Antibody substitutions against a DUF4180 domain-containing protein from Intestinibacter

Target (residues carry no prefix): MNYCNLTISIEDETGVMDAICQCFEHKTKNLMIDDKYLSDEFFDLKTGLAGICMQKFISYGIKAAVVLNRYDRVNDRFYELILELNKRDDFKFFNTLVEAQNHFNLTH

Starting Fv (heavy chain H: and light chain L:, each numbered sequentially): VH: QVQLQQPGAELVKPGASVKLSCKASGYTLNIHYINWVKQRPGQGLEWIGNIFEKDGKTNYNERFKSKATLTVDTSSSTAYMQLSSLTSDDSAVYYCARTLPPGGGKFYWGQGTLVTVSA VL: EIVMTQAAPSVPVTPGESVSISCRSSKSLLDSKGNTLLYWFLQRPGQSPQLLIYRASNRNSGVPDRFSGSGSGTAFTLRISRVEAEDVGVYYCLQGVSTTPTFGAGTKLELK

Modelled complex:
Amino acid sequence: MNYCNLTISIEDETGVMDAICQCFEHKTKNLMIDDKYLSDEFFDLKTGLAGICMQKFISYGIKAAVVLNRYDRVNDRFYELILELNKRDDFKFFNTLVEAQNHFNLTH
Amino acid sequence: QVQLQQPGAELVKPGASVKLSCKASGYTLNIHYINWVKQRPGQGLEWIGNIFEKDGKTNYNERFKSKATLTVDTSSSTAYMQLSSLTSDDSAVYYCARTLPPGGGKFYWGQGTLVTVSA
Amino acid sequence: EIVMTQAAPSVPVTPGESVSISCRSSKSLLDSKGNTLLYWFLQRPGQSPQLLIYRASNRNSGVPDRFSGSGSGTAFTLRISRVEAEDVGVYYCLQGVSTTPTFGAGTKLELK
Repeated sequence: MNYCNLTISIEDETGVMDAICQCFEHKTKNLMIDDKYLSDEFFDLKTGLAGICMQKFISYGIKAAVVLNRYDRVNDRFYELILELNKRDDFKFFNTLVEAQNHFNLTH
Repeated sequence: QVQLQQPGAELVKPGASVKLSCKASGYTLNIHYINWVKQRPGQGLEWIGNIFEKDGKTNYNERFKSKATLTVDTSSSTAYMQLSSLTSDDSAVYYCARTLPPGGGKFYWGQGTLVTVSA
Repeated sequence: EIVMTQAAPSVPVTPGESVSISCRSSKSLLDSKGNTLLYWFLQRPGQSPQLLIYRASNRNSGVPDRFSGSGSGTAFTLRISRVEAEDVGVYYCLQGVSTTPTFGAGTKLELK
């Protein structure tokens, strides 16, 4: 399955839009996200950045797969959000790159 | 909420080994530490060790390094503790409990497995 | 190794009274992010332990507000206001700051 690897940090709403633009430049709606490109603010639900990111990705038809490598930012509240999001296909979190790649291969 | 499933009881003979399981129920992301805790009848809680689900890295209480071996099967979301060379001192309830790294987050307990070492 | 001390092995109490249970650590439980990594658990007779308080003062979901945790550094207190019969059991503190967490010996709450 064709996907774009995010190379731009998502630190605010401008970063969200830049990530969407990167997908369009690579002619794909599938975005692979290494969590090093997600700011600490993204994992702090009080900032609203995760919500903005998800809203914008839905609006532009972007399907995101996040590979988690840094778990210290995933508090109990954010973990519950991950569980709910992982029931859907449009914004999901994975332990490994291979799992994330398999997700894109299974969704057409 | 995710639950930790442990078998209720194990009856084993002295000198044998036993492998205790701790299975996370439901679909889960494997980013927790699984802790193991011993409690002999009428006594307090002793931390044995933990294992990180994603990569299998372990930390052990020094007192248990020669007794306990922790492993994880990430494909089944199951952690294991093998207890070796069993004696009557190993008769206890063994709990598993999960936490998110870093420390200080919530601590979720299984129901425990009663291990009885008897000839 | 961080030693956790609960000096009182048991505390008798009359229903409706308030009680405090103490826990001290041999080293500071403050992490580099400013969190105090101290847990309180209750183990009722015949049950597994249950989480009451995490990070010294945060009540777990479903824990009544008559339970409160306080303290910092090396000295910690669990307060139980208006004790009820269901509060009987053994209370344990646990430090989570080191790679080898350690429990206190426990304090048994008994009704008179």

All structures and binding outcomes here come from computation, and none has been measured.

Q: H:K106, in CDR-H3, rests against target D76 and hydrogen-bonds to it through its own backbone. What does H:K106T do?

A: The variant is predicted to bind worse, so the starting design remains the incumbent. The modelled complex is too uncertain for its contacts to supply a reason.

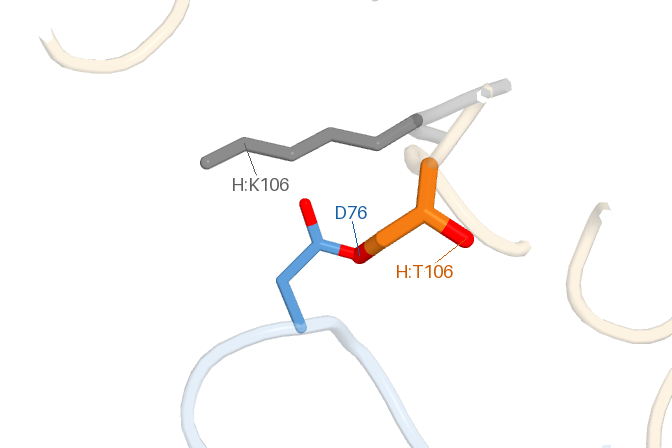
H:K106T near D76, with the old side chain gray, the new one orange and the target blue. In every panel, a dashed line is a polar contact in that particular model; the text follows the consensus of the predictions, so the two can differ.

Q: H:K54, in CDR-H2, lies against Y71 and N95 and hydrogen-bonds to Y71 and the backbones of L68 and N95. How does H:K54R fare?

A: It comes out far ahead in the prediction and becomes the incumbent. Arginine keeps the L68 backbone bond and the Y71 packing, and hydrogen-bonds to N95. H:N30 settles against N95, while H:L29 leaves L68 and the L:K33 salt bridge to D72 disappears. Arginine's broad, flat tip may span this site better than lysine's amine.

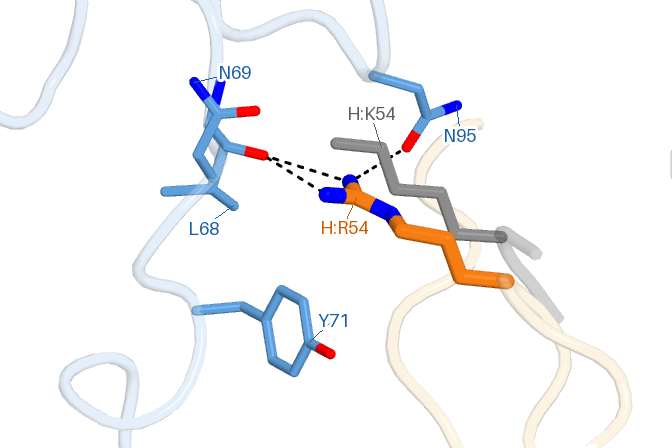
H:K54R among L68, N69, Y71 and N95.

Q: Neither H:T99 nor H:P101, both in CDR-H3, holds a steady target contact in the incumbent. What comes of H:T99Q + H:P101N?

A: The pair is predicted to bind better, and both are carried forward. H:Q99 stays clear of the target and H:N101 only grazes Y71, but H:L100 now reaches V74. The benefit may lie in loop shape, and cannot be assigned to either substitution alone.

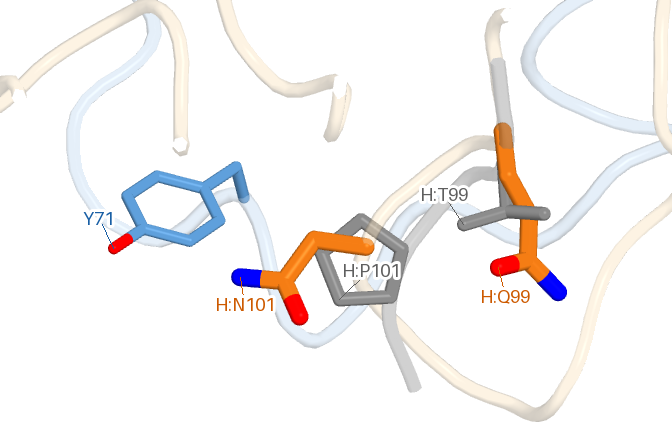
H:T99Q and H:P101N, with Y71.

Q: H:F52, in CDR-H2, packs against Y71, while in CDR-H3 H:N101 brushes Y71 and H:Y108 brushes E80. What about H:F52R + H:N101D + H:Y108N?

A: Predicted binding is much worse, and the incumbent stays. H:R52 hardly meets Y71, and the other two make no lasting contact. H:L29 also loses Y79, and H:P102 loses D72. Giving up an aromatic partner for Y71 is a plausible cost, though it is not isolated here.

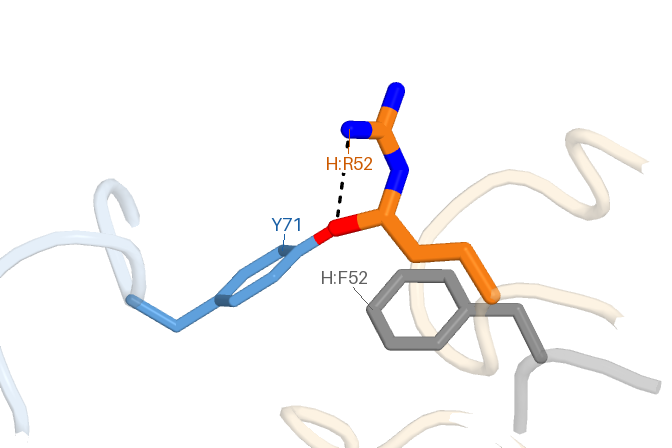
H:F52R beside Y71.

Q: In the present incumbent, H:K106 has its D76 contacts and also a salt bridge to E80. How does H:K106T fare in this setting?

A: It comes out about level in the prediction and is not adopted. Threonine hydrogen-bonds to D76 and packs against Y79, while H:H32 gains a bond to Y79 and the H:G105 backbone one to D76. These seem to offset the loss of the salt bridge and of packing by H:L29 on Y79 and H:L100 on V74 and N75. The same substitution can thus fare differently as its surroundings change.

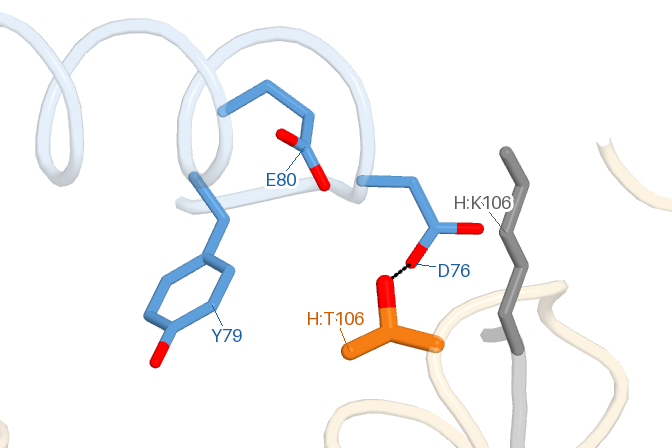
H:K106T with D76, Y79 and E80.

Q: H:T28, in CDR-H1, bonds to N95 through its backbone, H:K106 engages D76 and E80, and H:F107, in CDR-H3, has no steady target contact. What does H:T28D + H:K106T + H:F107I do?

A: This variant is predicted to bind better and takes over as incumbent. H:D28 keeps the N95 bond and adds packing and a hydrogen bond with Y79. H:T106 engages D76 and Y79, and H:I107 remains off the target. H:L29 and H:I31 gain L68 and H:H32 bonds to Y79, while H:L100 loses V74 and N75 and H:P102 loses D72. Since H:K106T alone was neutral, aspartate accepting a bond from the tyrosine hydroxyl is an attractive explanation, but H:I107 or the combination may matter too.

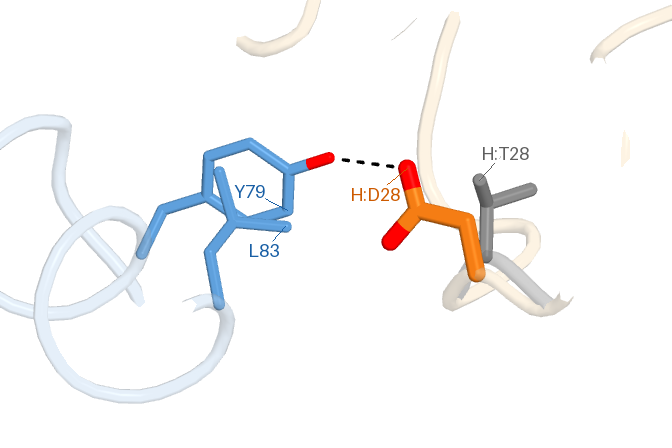
H:T28D beside Y79 and L83.

Q: H:I31, in CDR-H1, nestles against L68, Y71 and V74. What follows from H:I31S?

A: The variant falls far behind in the prediction and is dropped. No reliable bound arrangement emerges. A small polar serine probably cannot cover the hydrophobic patch that isoleucine fills.

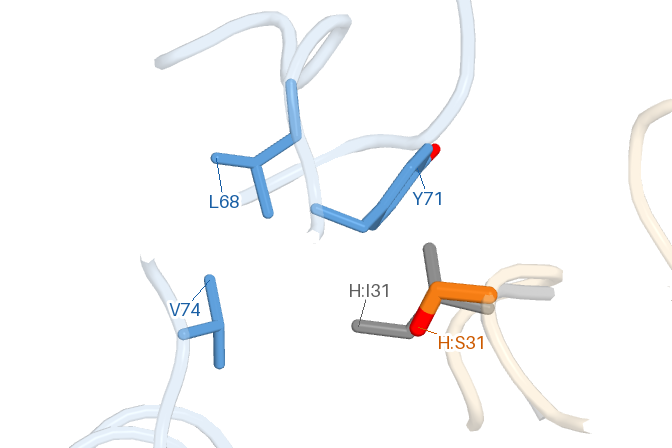
H:I31S with L68, Y71 and V74.

Q: H:Y27, in CDR-H1, hydrogen-bonds to N95, including its backbone, and to E99, against which it also packs. How does H:Y27W compare?

A: Predicted binding is about the same, and tyrosine stays. Tryptophan keeps both kinds of contact with E99 and trades the N95 bonds for packing on F94. H:L29 loses F93 and F94, and H:I31 loses L68. Another aromatic hydrogen-bond donor seems acceptable, though its bulk may displace its neighbors.

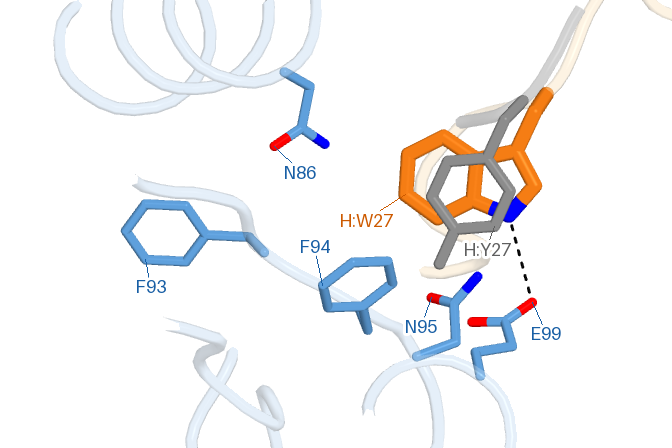
H:Y27W among N86, F93, F94, N95 and E99.

Q: H:L29, in CDR-H1, sits against the hydrophobic L68, I82, F93 and F94. What is the effect of H:L29I?

A: It is predicted to bind far worse, so leucine is retained. Isoleucine still meets L68, F93 and F94 but misses I82. Branching closer to the backbone may fit this pocket poorly, even with size and hydrophobicity unchanged.

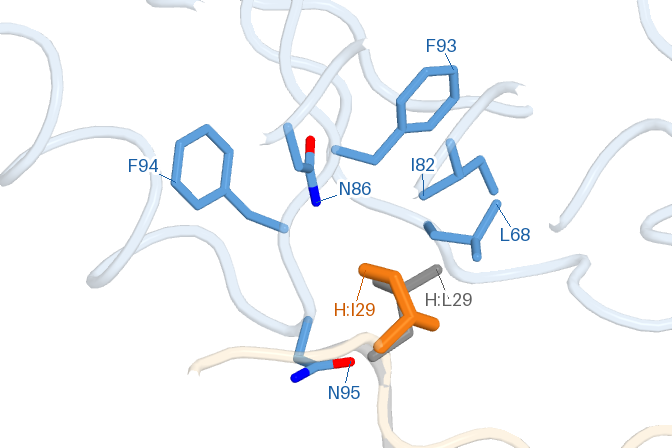
H:L29I among L68, I82, N86, F93, F94 and N95.

Q: H:T106 hydrogen-bonds to D76 and leans on Y79. What happens with H:T106N?

A: The variant comes out behind in the prediction and is set aside. Asparagine only skims both residues. Threonine's compact pairing of hydroxyl and methyl probably suits the neighboring acid and ring better than an amide does.

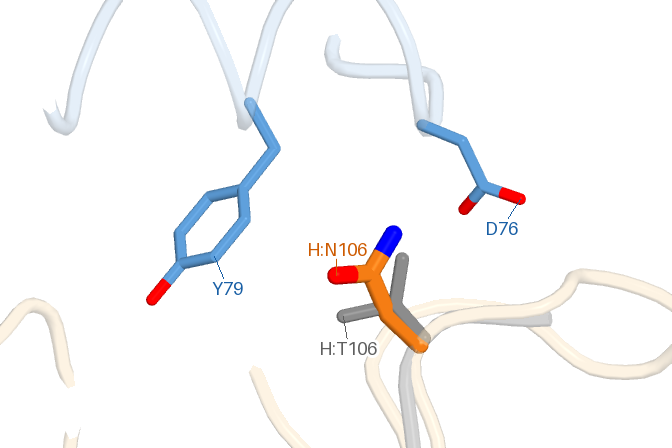
H:T106N beside D76 and Y79.

Q: H:I31 packs against L68, Y71 and V74, H:F52 meets Y71, and H:N101 lightly touches V74, N75 and D76. How does H:I31R + H:F52M + H:N101D fare?

A: Predicted binding is far worse, and none of these is kept. The complex cannot be placed with confidence. Arginine on a hydrophobic patch, a missing ring beside Y71 and an acid near D76 could each contribute.

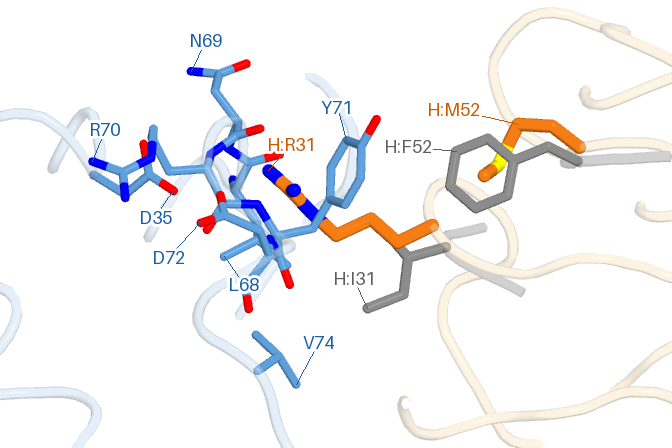
H:I31R and H:F52M laid onto the incumbent's pose, with D35, L68, N69, R70, Y71, D72 and V74.

Q: In CDR-H1, H:Y27 bonds to N95 and E99, H:D28 to Y79 and N95, and H:N30 rests on N95 with a backbone bond. What does H:Y27R + H:D28M + H:N30Y give?

A: It lands far behind the incumbent in the prediction and is discarded. H:R27 makes no steady contact, and H:M28 keeps its N95 backbone bond but exchanges Y79 for L83 and N86. H:Y30 preserves the N95 contacts. H:L29 loses L68 and F93, and H:H32 its Y79 bond. The changes at H:27 and H:28 look the likelier causes, though neither is isolated.

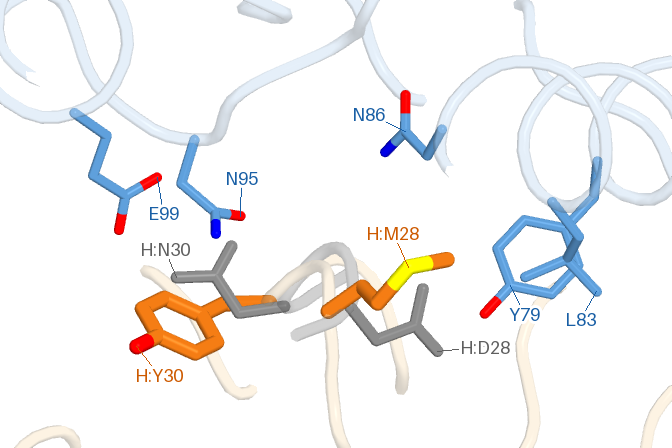
H:D28M and H:N30Y with Y79, L83, N86, N95 and E99.

Q: H:Y27 hydrogen-bonds to N95 and E99, and H:N30 holds N95 by packing and a backbone bond. What about H:Y27F + H:N30R?

A: The pair is predicted to bind worse, leaving the incumbent in place. H:F27 merely brushes N86, N95 and E99, whereas H:R30 contacts N95 as asparagine did. That points to the missing tyrosine hydroxyl, although arginine may share the cost.

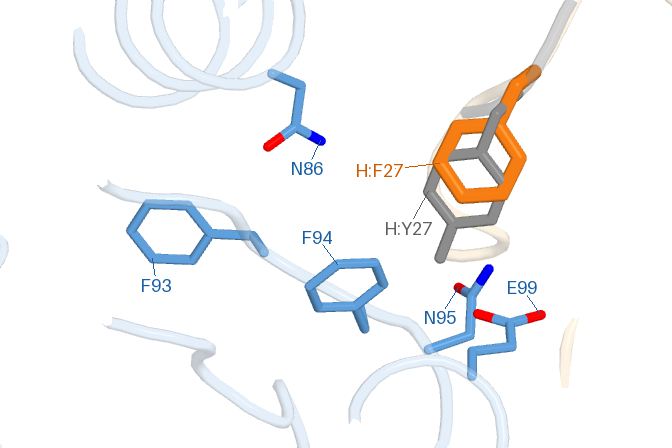
H:Y27F among N86, F93, F94, N95 and E99.

Q: H:L29 and H:I31 cover the hydrophobic surface around L68, and the backbone of H:G105, in CDR-H3, bonds to D76. What results from H:L29E + H:I31Q + H:G105L?

A: The prediction puts this variant far behind, and it is not taken up. It has no dependable bound structure. Burying charged and polar groups against nonpolar residues is probably costly, and leucine may also disturb the loop at H:105.

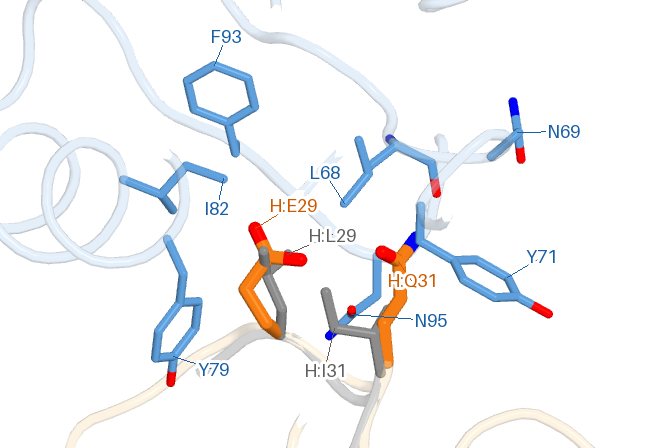
H:L29E and H:I31Q laid onto the incumbent's pose, with L68, N69, Y71, Y79, I82, F93 and N95.

Q: H:I31 spans L68, Y71 and V74. How does H:I31V compare?

A: It is predicted to bind much worse, and isoleucine stays. Valine holds only Y71. It is just one carbon smaller, which suggests that this position needs reach as well as hydrophobicity.

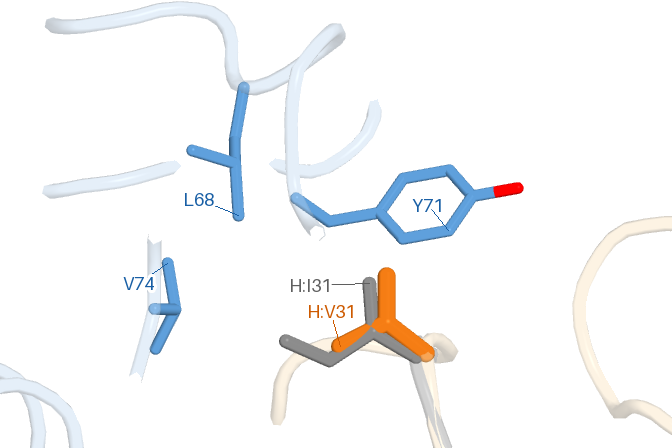
H:I31V with L68, Y71 and V74.

Q: H:D28 engages Y79 and N95, H:Q99 has no steady target contact, and H:T106 engages D76 and Y79. What does H:D28T + H:Q99T + H:T106K, restoring their starting residues, do?

A: It comes out far behind in the prediction, so the incumbent stands. H:T28 scarcely reaches Y79 or N95, and H:T99 stays off the target. H:K106 contacts D76 and regains the E80 salt bridge, and H:L100 regains N75. However, H:L29 loses L68, H:H32 its Y79 bond and H:G105 its D76 bond. The salt bridge apparently cannot make up for the loosening around Y79, though no single reversion can be blamed.

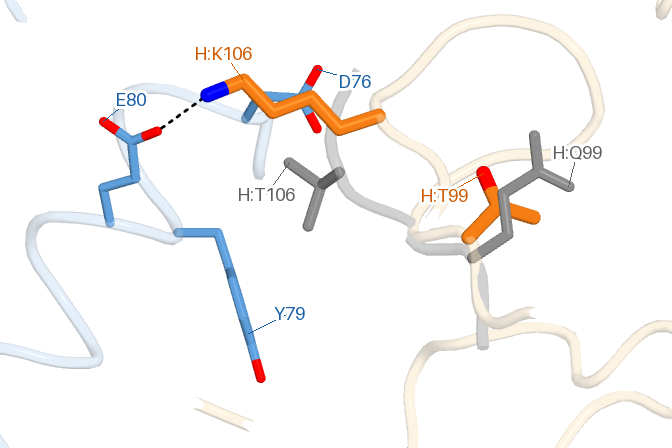
H:T106K and H:Q99T with D76, Y79 and E80.

Q: H:D28 bonds to Y79 and N95, and H:F52 packs against Y71. What is the outcome of H:D28G + H:F52L?

A: The variant is predicted to bind worse and is not kept. H:G28 retains only a faint touch on N95, and H:L52 on Y71. H:L29 loses F93, and H:I31 loses L68. Each substitution weakens contact with a target tyrosine, so either could be responsible.

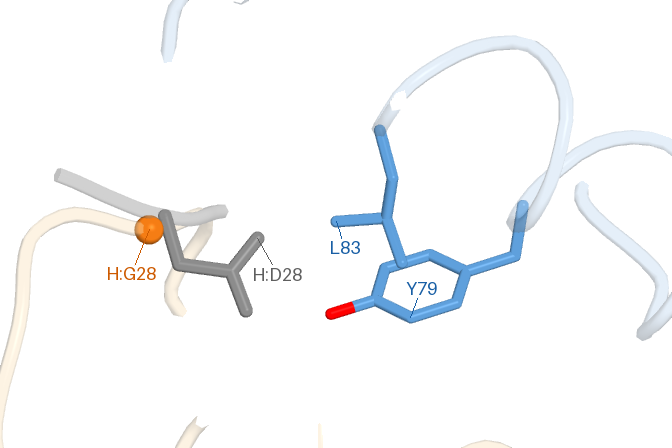
H:D28G beside Y79 and L83.

The best design overall carries H:T28D + H:K54R + H:T99Q + H:P101N + H:K106T + H:F107I. It is predicted to bind far better than the start, with a confidently modelled interface.

Final sequence: VH: QVQLQQPGAELVKPGASVKLSCKASGYDLNIHYINWVKQRPGQGLEWIGNIFERDGKTNYNERFKSKATLTVDTSSSTAYMQLSSLTSDDSAVYYCARQLNPGGGTIYWGQGTLVTVSA VL: EIVMTQAAPSVPVTPGESVSISCRSSKSLLDSKGNTLLYWFLQRPGQSPQLLIYRASNRNSGVPDRFSGSGSGTAFTLRISRVEAEDVGVYYCLQGVSTTPTFGAGTKLELK

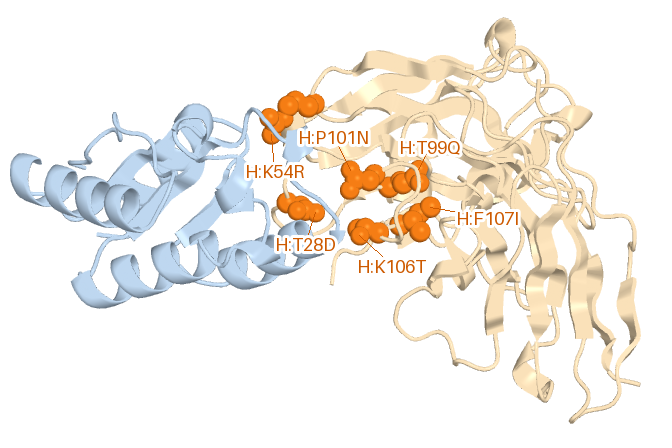
The final complex, with the target pale blue, the binder pale orange and side chains that differ from the start as orange spheres.

On this target, the predictions favor closely fitted hydrophobic side chains in CDR-H1: leucine at H:29 against L68, I82, F93 and F94, and isoleucine at H:31 against L68, Y71 and V74. Around them, they favor an aromatic hydrogen-bond donor at H:27 for E99, and arginine at H:54 for the L68 backbone, Y71 and N95. Threonine at H:106 suits D76 and Y79 in the final setting, where H:H32 and H:L100 also meet Y79 and the backbones of H:N30 and H:G105 hold N95 and D76.

Aspartate at H:28 for Y79 and phenylalanine at H:52 for Y71 also appear preferred, though they were only changed alongside other positions. The same caution applies to H:Q99, H:N101 and H:I107, which have little or no target contact. The predictions argue against polar or charged residues at H:29 and H:31, against even the close substitutes isoleucine at H:29 and valine at H:31, against asparagine at H:106, and probably against giving up the hydrogen bonds to Y79 and E99.